# Mutations in a minibinder against a bacterial sugar phosphate isomerase/epimerase

The target is a bacterial sugar phosphate isomerase/epimerase.

Target sequence: MEILCSYCSAAKRLDEGPLPAIERYRSERLRALWRRGAASGTPLHILSGQFGLLTTASPIPWYDHLLDAREVDAMAARVAQDLRVLGVTAVRYHTASPEEAPDTAPYLAVMRAACAEAGVELTVVELEGDPE

Starting binder sequence: VKRKRYSPEEFRELVRRIARLSPEERRRALREIREEGGREALLQFLEFYGGSFPEEEREEFFEVYRFVLDFLREQ

A model of the two together, with the target as the first chain:
Amino acid sequence: MEILCSYCSAAKRLDEGPLPAIERYRSERLRALWRRGAASGTPLHILSGQFGLLTTASPIPWYDHLLDAREVDAMAARVAQDLRVLGVTAVRYHTASPEEAPDTAPYLAVMRAACAEAGVELTVVELEGDPE
Amino acid sequence: VKRKRYSPEEFRELVRRIARLSPEERRRALREIREEGGREALLQFLEFYGGSFPEEEREEFFEVYRFVLDFLREQ
């Protein structure tokens, strides 16, 4: 299965209890990717710095965590397992440039390492718009 | 084995049915779904957007979601 993917968002709904990941994150970037994927039959998955690789439907609580470089190896191992469980064979990962948005660098490192470990084809696509 | 895609209405009804089953009965139902529609039929549970469920039923959807994810992890 081929997927679209992007990193999560710091902007989140504050609702108590779980929400689907696509609802939890207040991100037009993620919703635009989700609409694009729906039009082409390609599901969107979301890389969370807390939970690993999520589908848009994944129920998640509110959380406040920015993935840092020290966490990359452990998160990459988790995401490699997620890729295998979800039957993912190819990822188109949409990200802002780490040069312009340094906080995205650990997420990109996780995706590269996880795809390499799981034997998943990775294409990195630079975002043109708002990195949030 | 033919792959099956559920309509949104069929899927909501299927989720409600599975939510009422015991854990052992759920595993049996998921094995049957996998036999009929392959791994892709099970992945529909993880990709289905449950926002169309009434608010009071969303917890049942989340419970089934987690159960299916755990089932796939055990395979």

All structures and outcomes here are computed predictions, and none has been tested by experiment.

## Trial 1: L46P/R58Q/L69A

In the starting binder, the first parent sequence, Leu46 (helix 3) made a backbone hydrogen bond to target Thr55. On binder helix 4, Arg58 lay against target Pro20 and formed a salt bridge with Glu23, while Leu69 grazed target Val85.

After these mutations, the binder was predicted to hold the target far more loosely than the parent did. No reliable complex emerged. Proline may have distorted the backbone at position 46, and glutamine could not supply the salt bridge.

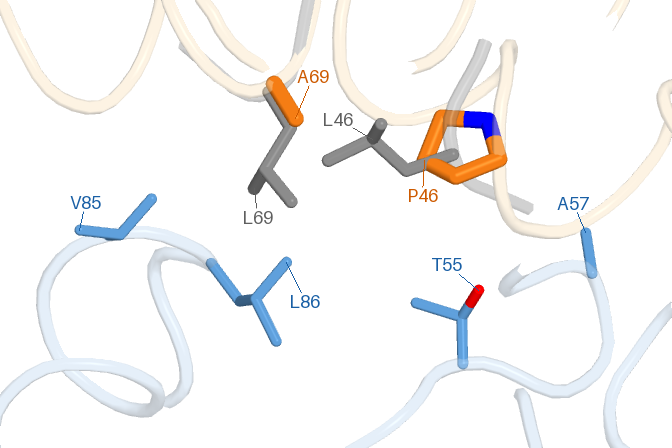
L46P/L69A on the parent's pose near target Thr55, Ala57, Val85 and Leu86, with old side chains gray, new ones orange and target residues blue. Throughout, dashed lines are the polar contacts of just the one model drawn; some don't hold up in repeat predictions, and the text doesn't count them.

## Trial 2: L46N/R58Y/Y65W

Binder Leu46 and Arg58 were mutated again, along with Tyr65 (helix 4), which hydrogen-bonded to target Thr55 and Ser58 and rested on the Ala57–Pro59 loop segment.

Predicted affinity fell sharply, and the binder's placement became uncertain. Tryptophan is bulkier than tyrosine and lacks its hydroxyl, so it may have fitted poorly, although position 58 also lost its charge.

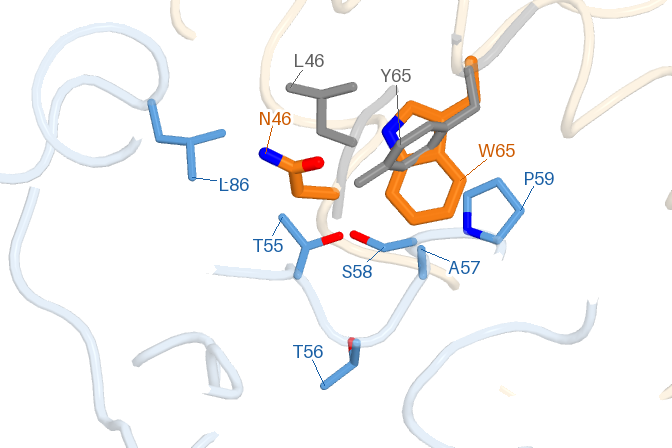
Y65W/L46N on the parent's pose, beside target Thr55 through Pro59 and Leu86.

## Trial 3: L43W/Y65L/R73Y

Binder Leu43 (helix 3) and Arg73 (helix 4) touched target Leu86 and Val85, respectively, on one target helix. Tyr65 lay along the target's Thr55–Pro59 stretch.

Introduced into the parent, the mutations greatly loosened predicted binding and left no dependable model. Leucine could not reproduce Tyr65's hydrogen bonds, and the new aromatics may have crowded the target helix.

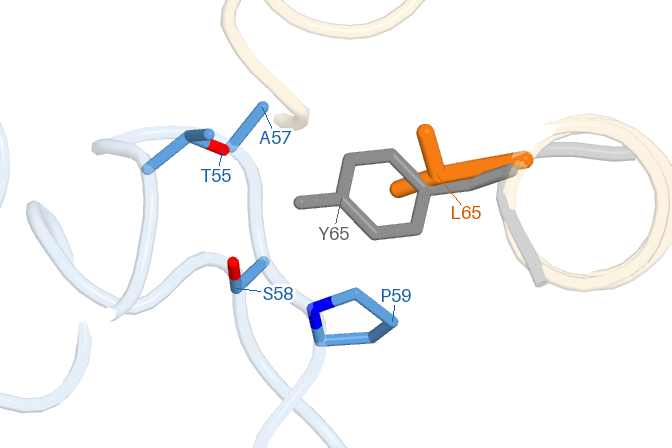
Y65L on the parent's pose, with target Thr55, Ala57, Ser58 and Pro59.

## Trial 4: R39K/Y65E/L69M

Binder Arg39 (helix 3) hydrogen-bonded to the backbone of target Val85, which Leu69 only brushed. Tyr65 both packed and hydrogen-bonded at the target's Thr55–Pro59 stretch.

The variant was predicted to grip the target much more weakly, with no settled orientation. R39K and L69M were chemically mild, making the exchange of Tyr65's ring for a charged group the likeliest cause.

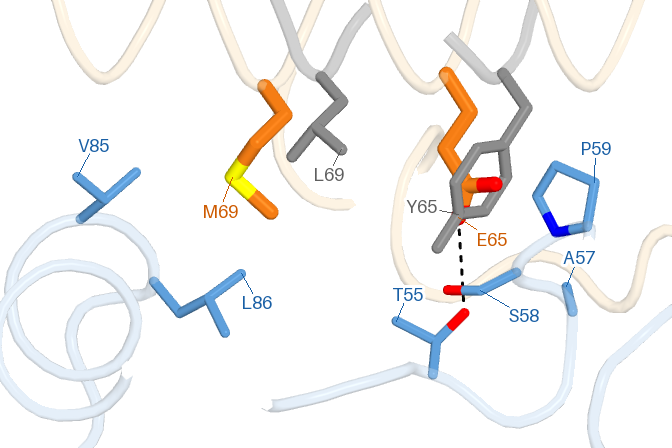
Y65E/L69M near target Thr55, Ser58, Pro59, Val85 and Leu86.

## Trial 5: L46A/E47N/R58Q/F62D

Binder Phe62 (helix 4) sat against target loop residues Pro18, Leu19, Pro20 and Pro59. Glu47 (helix 3) made only glancing contact with target Met1 and Pro43. Leu46 and Arg58 held target Thr55 and Glu23, respectively.

Computed affinity dropped steeply, and the complex could not be modelled with confidence. A small, charged aspartate probably suited the nonpolar proline patch badly, though three other mutations accompanied it.

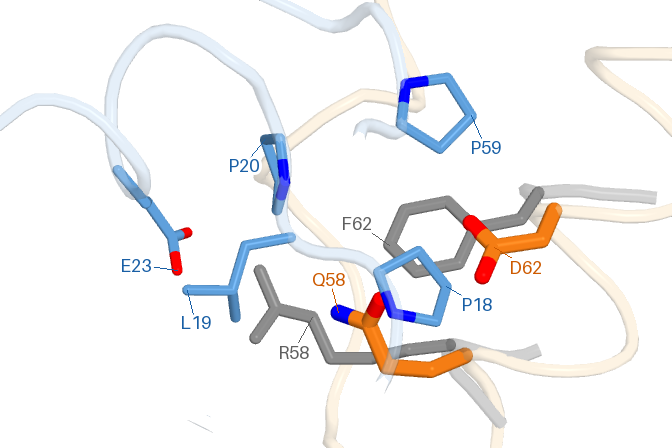
F62D/R58Q on the parent's pose, facing target Pro18, Leu19, Pro20, Glu23 and Pro59.

## Trial 6: E47Y/Y49H/R66D

Binder Glu47 hardly reached the target. Tyr49, in the loop after helix 3, contacted target Pro20, Ile22, Glu23 and Trp34 and hydrogen-bonded to Glu23. Arg66 (helix 4) leaned on target Pro59.

Built into the parent, these mutations tightened predicted binding, and the variant became the new parent sequence. Tyr47 packed against target Pro43 and strand residues His45 and Thr55, and hydrogen-bonded to His45. His49 kept the Glu23 hydrogen bond and Trp34 contact, while Asp66 only skimmed Pro59.

Elsewhere, binder Arg39 traded its Val85 hydrogen bond for packing on Leu86, and Arg58 left Pro20. Tyr47's ring and hydroxyl plausibly drove the gain by engaging an underused surface, but it was never tried alone.

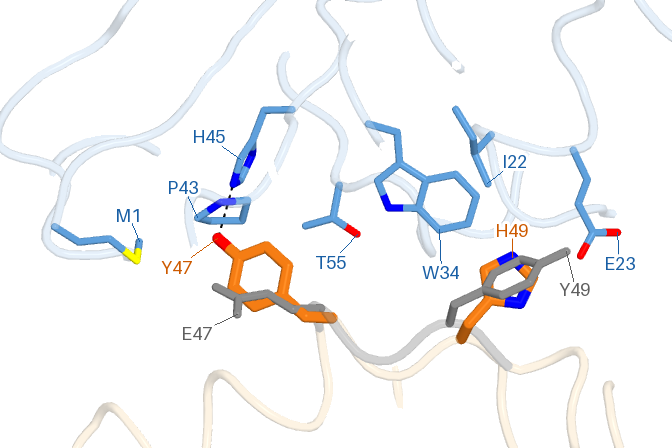
Y49H/E47Y among target Glu23, Trp34, Pro43, His45 and Thr55.

## Trial 7: P8E/F11I/P54S

Binder Pro8 and Phe11 (helix 1) and Pro54 (the loop before helix 4) had no lasting contact with the target.

After the mutations, the binder was predicted to hold on more tightly, and it became the parent. The new residues also stayed clear of the target, but binder Arg58 regained target Pro20. A subtle adjustment of the binder's fold is possible; direct contacts from the mutated positions did not explain the gain.

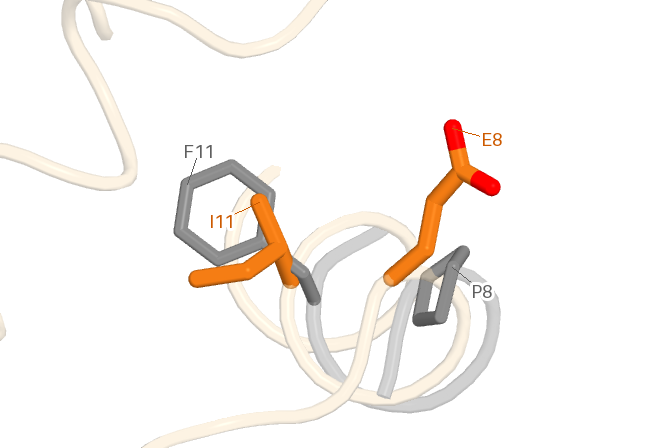
P8E/F11I, with no target residue close enough to draw.

## Trial 8: F48I/F62Y/Y65W/R73N

Binder loop residue Phe48 grazed target Ala57, Phe62 covered the target's proline patch, and Tyr65 bonded to target Thr55 and Ser58. In this parent, Arg73 formed a salt bridge with target Asp82 besides touching Val85.

Predicted affinity went far down, with no trustworthy binding mode. Y65W was again a suspect, but asparagine could not maintain the salt bridge, and Tyr62 may have brought a hydroxyl into nonpolar surroundings.

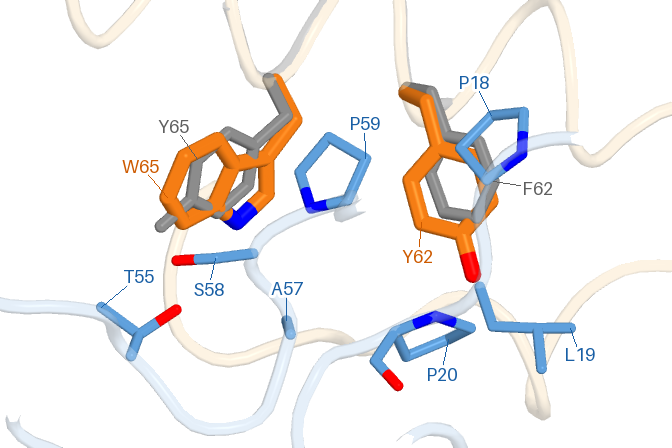
Y65W/F62Y on the parent's pose, near target Pro18 through Pro20, Thr55 and Ala57 through Pro59.

## Trial 9: R39H/L43M/L46S/R58D

Binder Arg39 now hydrogen-bonded to the backbone of target Arg84 and Val85 and touched Leu86. Leu43 contacted target Met1 and Leu86, Leu46 bonded to target Thr55, and Arg58 paired with target Glu23.

In the parent background, the set severely weakened predicted binding and gave no convincing complex. Aspartate at 58 would be expected to repel Glu23, and histidine at 39 probably lacked arginine's reach.

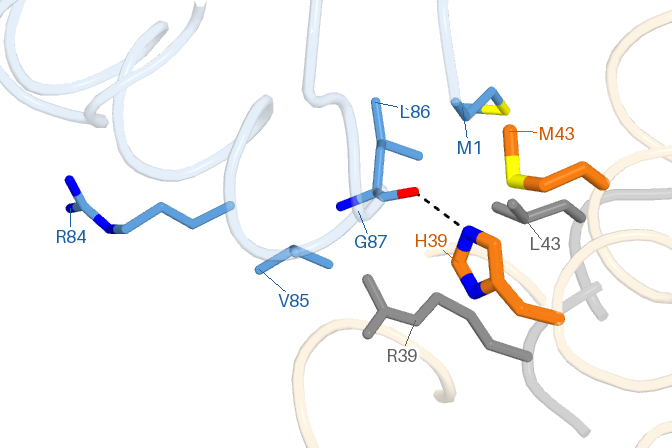
R39H/L43M beside target Met1 and Arg84 through Gly87.

## Trial 10: R3K/A29L/G37Y/E74S

None of binder Arg3 (N-terminal loop), Ala29 and Gly37 (helix 2) or Glu74 (helix 4) touched the target consistently.

The mutated binder was predicted to grip more firmly than the parent and replaced it. The new side chains made no steady target contacts, while binder Arg39 lost its packing on target Leu86 and Leu43 lost target Met1. The contacts therefore left this improvement unexplained.

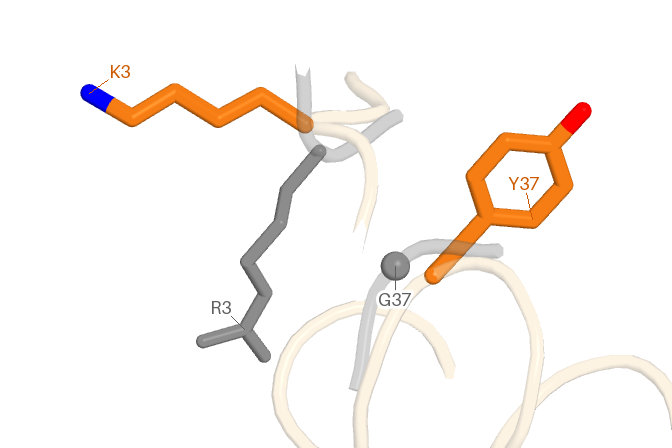
R3K/G37Y, with no target residue near enough to show.

## Trial 11: A41S/L46P/E60L/D66E

Binder Ala41 (helix 3) and Glu60 (helix 4) had no steady target partners, and Asp66 just brushed target Pro59. Leu46 supplied the backbone hydrogen bond to target Thr55.

Modelled affinity declined greatly, and the binding position was unresolved. As the only mutation at a firm contact, L46P was the probable cause. Asparagine, alanine and serine had also appeared there in unsuccessful variants, so leucine may support the local structure in a way none of the four could.

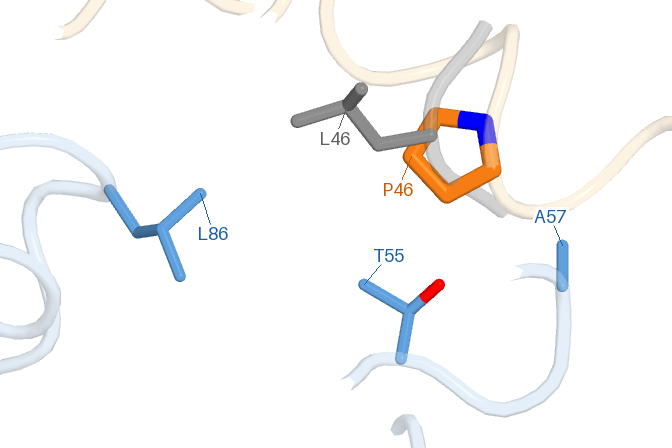
L46P on the parent's pose, near target Thr55, Ala57 and Leu86.

## Trial 12: L46Y/Y47S/R73K

Binder Leu46 bonded to target Thr55, Tyr47 covered target Pro43, His45 and Thr55, and Arg73 paired with target Asp82.

Placed in the parent, the mutations loosened predicted binding by a wide margin, leaving no credible docking arrangement. Serine kept a hydroxyl but was probably too short to replace Tyr47's contacts. Losing Leu46 may have mattered as much, whereas lysine at least preserved the charge at 73.

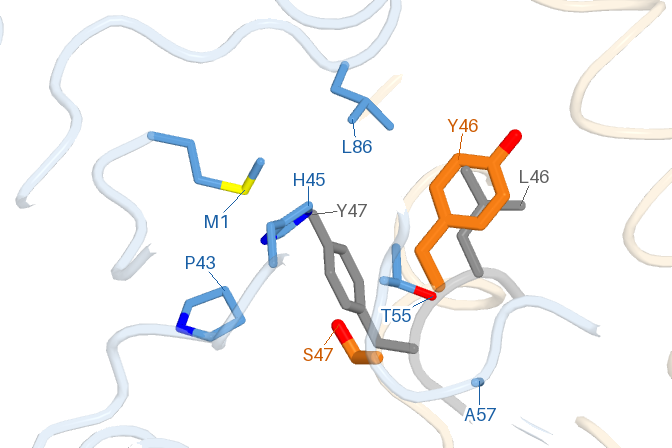
Y47S/L46Y near target Pro43, His45, Thr55, Ala57 and Leu86.

## Trial 13: R39P/H49Y/F62D

Binder Arg39 bonded to the backbone of target Val85, and Phe62 covered the proline patch. In this parent, His49 lay against target Trp34, Thr56 and Ala57, hydrogen-bonding to Thr56.

After these mutations, the binder's predicted hold was far weaker, and its placement was unreliable. Tyr49 had been tolerated in the starting design, so a proline in helix 3 and a charge on the nonpolar patch were likelier causes.

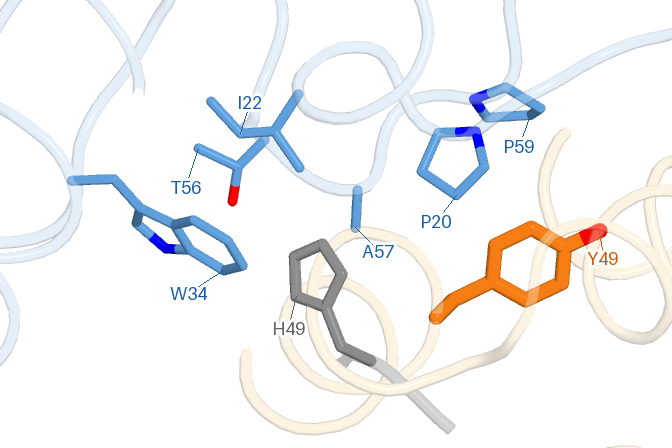
H49Y on the parent's pose, among target Pro20, Ile22, Trp34, Thr56 and Ala57.

## Trial 14: F48L/F62W/Y65F

Binder Phe48 lightly touched target Ala57, Phe62 contacted target Pro18, Leu19, Pro20 and Pro59, and Tyr65 hydrogen-bonded to target Thr55 and Ser58.

Predicted affinity went down sharply. Leu48 still grazed Ala57, and Phe65 retained the packing on Ala57–Pro59 but lost both hydrogen bonds. Trp62 reached only Pro18 and Pro59, and binder Arg58 lost Pro20 and its Glu23 salt bridge. Aromatic character alone seemed insufficient: ring shape at 62 and the hydroxyl at 65 may both have mattered.

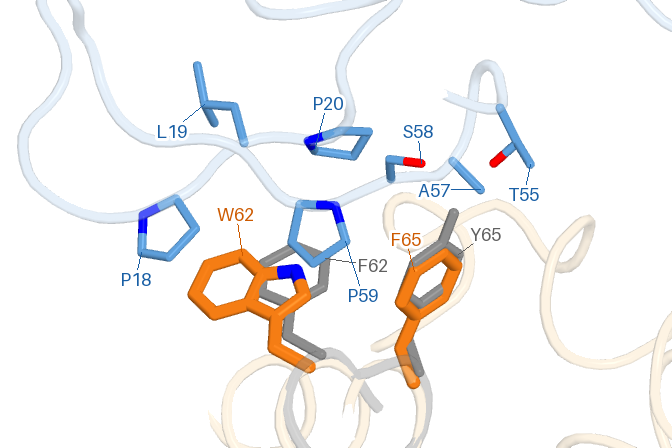
Y65F/F62W against target Pro18 through Pro20, Thr55 and Ala57 through Pro59.

## Trial 15: H49Y/S52P/D70E

Binder His49 contacted target Trp34, Thr56 and Ala57. Ser52, in the same binder loop, and Asp70 (helix 4) had no persistent target contacts.

Introduced into the parent, the mutations loosened predicted binding. Tyr49 returned to target Pro20, Ile22, Glu23 and Trp34, with a hydrogen bond to Glu23 instead of Thr56. Binder Tyr47 gained target Met1, Arg58 lost Pro20, and Pro52 and Glu70 stayed off the target. Histidine may suit this site better, although Pro52 could also have altered the loop.

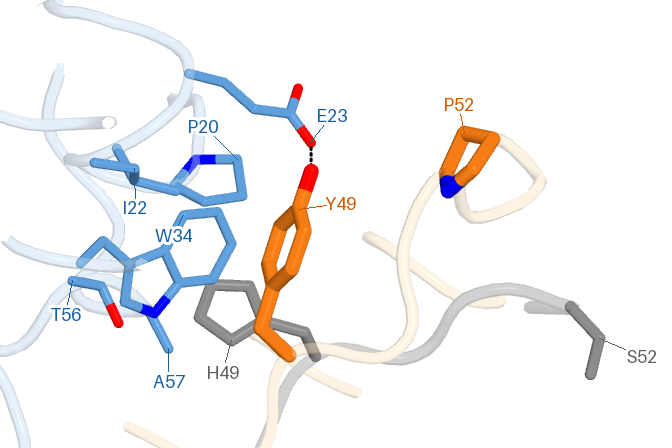
H49Y/S52P near target Pro20, Ile22, Glu23, Trp34, Thr56 and Ala57.

## Trial 16: Y47L/H49S/D66V

Binder Tyr47 and His49 each combined ring packing with a hydrogen bond, to target His45 and Thr56 respectively. Asp66 only skimmed target Pro59.

The variant was predicted to hold on much more loosely than the parent, and no well-defined complex emerged. Leucine's side chain cannot hydrogen-bond and serine offers little packing surface, so both sites probably suffered.

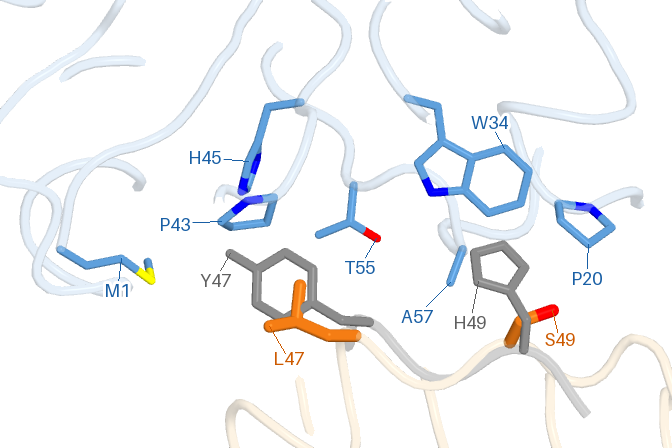
Y47L/H49S on the parent's pose, near target Trp34, Pro43, His45, Thr55 and Ala57.

## The final design and what the predictions favor

The best design came from trial 10 and also carried the mutations of trials 6 and 7. It was predicted to bind far better than the starting sequence, with a confidently modelled interface.

Final binder sequence: VKKKRYSEEEIRELVRRIARLSPEERRRLLREIREEYGREALLQFLYFHGGSFSEEEREEFFEVYDFVLDFLRSQ

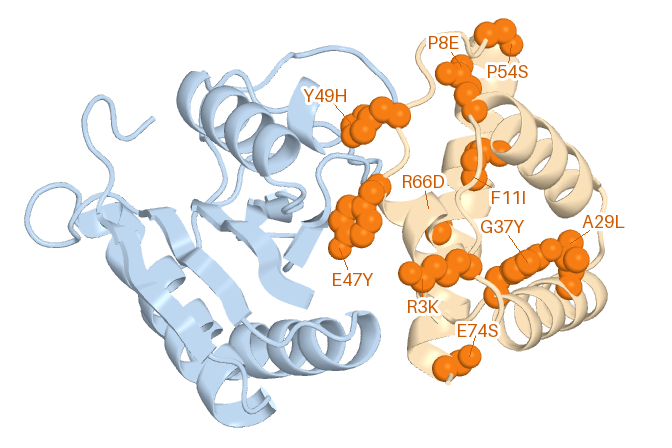
The final complex, with the target pale blue, the binder pale orange and side chains that differ from the start as orange spheres.

Every trial combined mutations, so preferences at single positions remain inferences. The predictions favor phenylalanine at binder position 62 for the target's nonpolar Pro18–Pro20 and Pro59 patch. They favor rings that also hydrogen-bond around the target's Thr55–Pro59 stretch: Tyr65 for Thr55 and Ser58, Tyr47 for neighboring His45, and His49 for Thr56 beside Trp34. Binder Leu46, with its backbone bond to Thr55, appears worth keeping, since every variant that replaced it fared far worse.

Around this center, the models favor binder Arg58 and Arg73 opposite target Glu23 and Asp82, Arg39 reaching the backbone of target Val85, and a nonpolar Leu43 against target Leu86. Positions away from the interface offered further predicted gains, for unclear reasons.

The predictions argue against prolines in binder helix 3, acidic residues at 58, 62 or 65, and stripping the rings from 47 and 49. Even swaps between aromatics at 62 and 65 appeared only in variants predicted to bind much more weakly.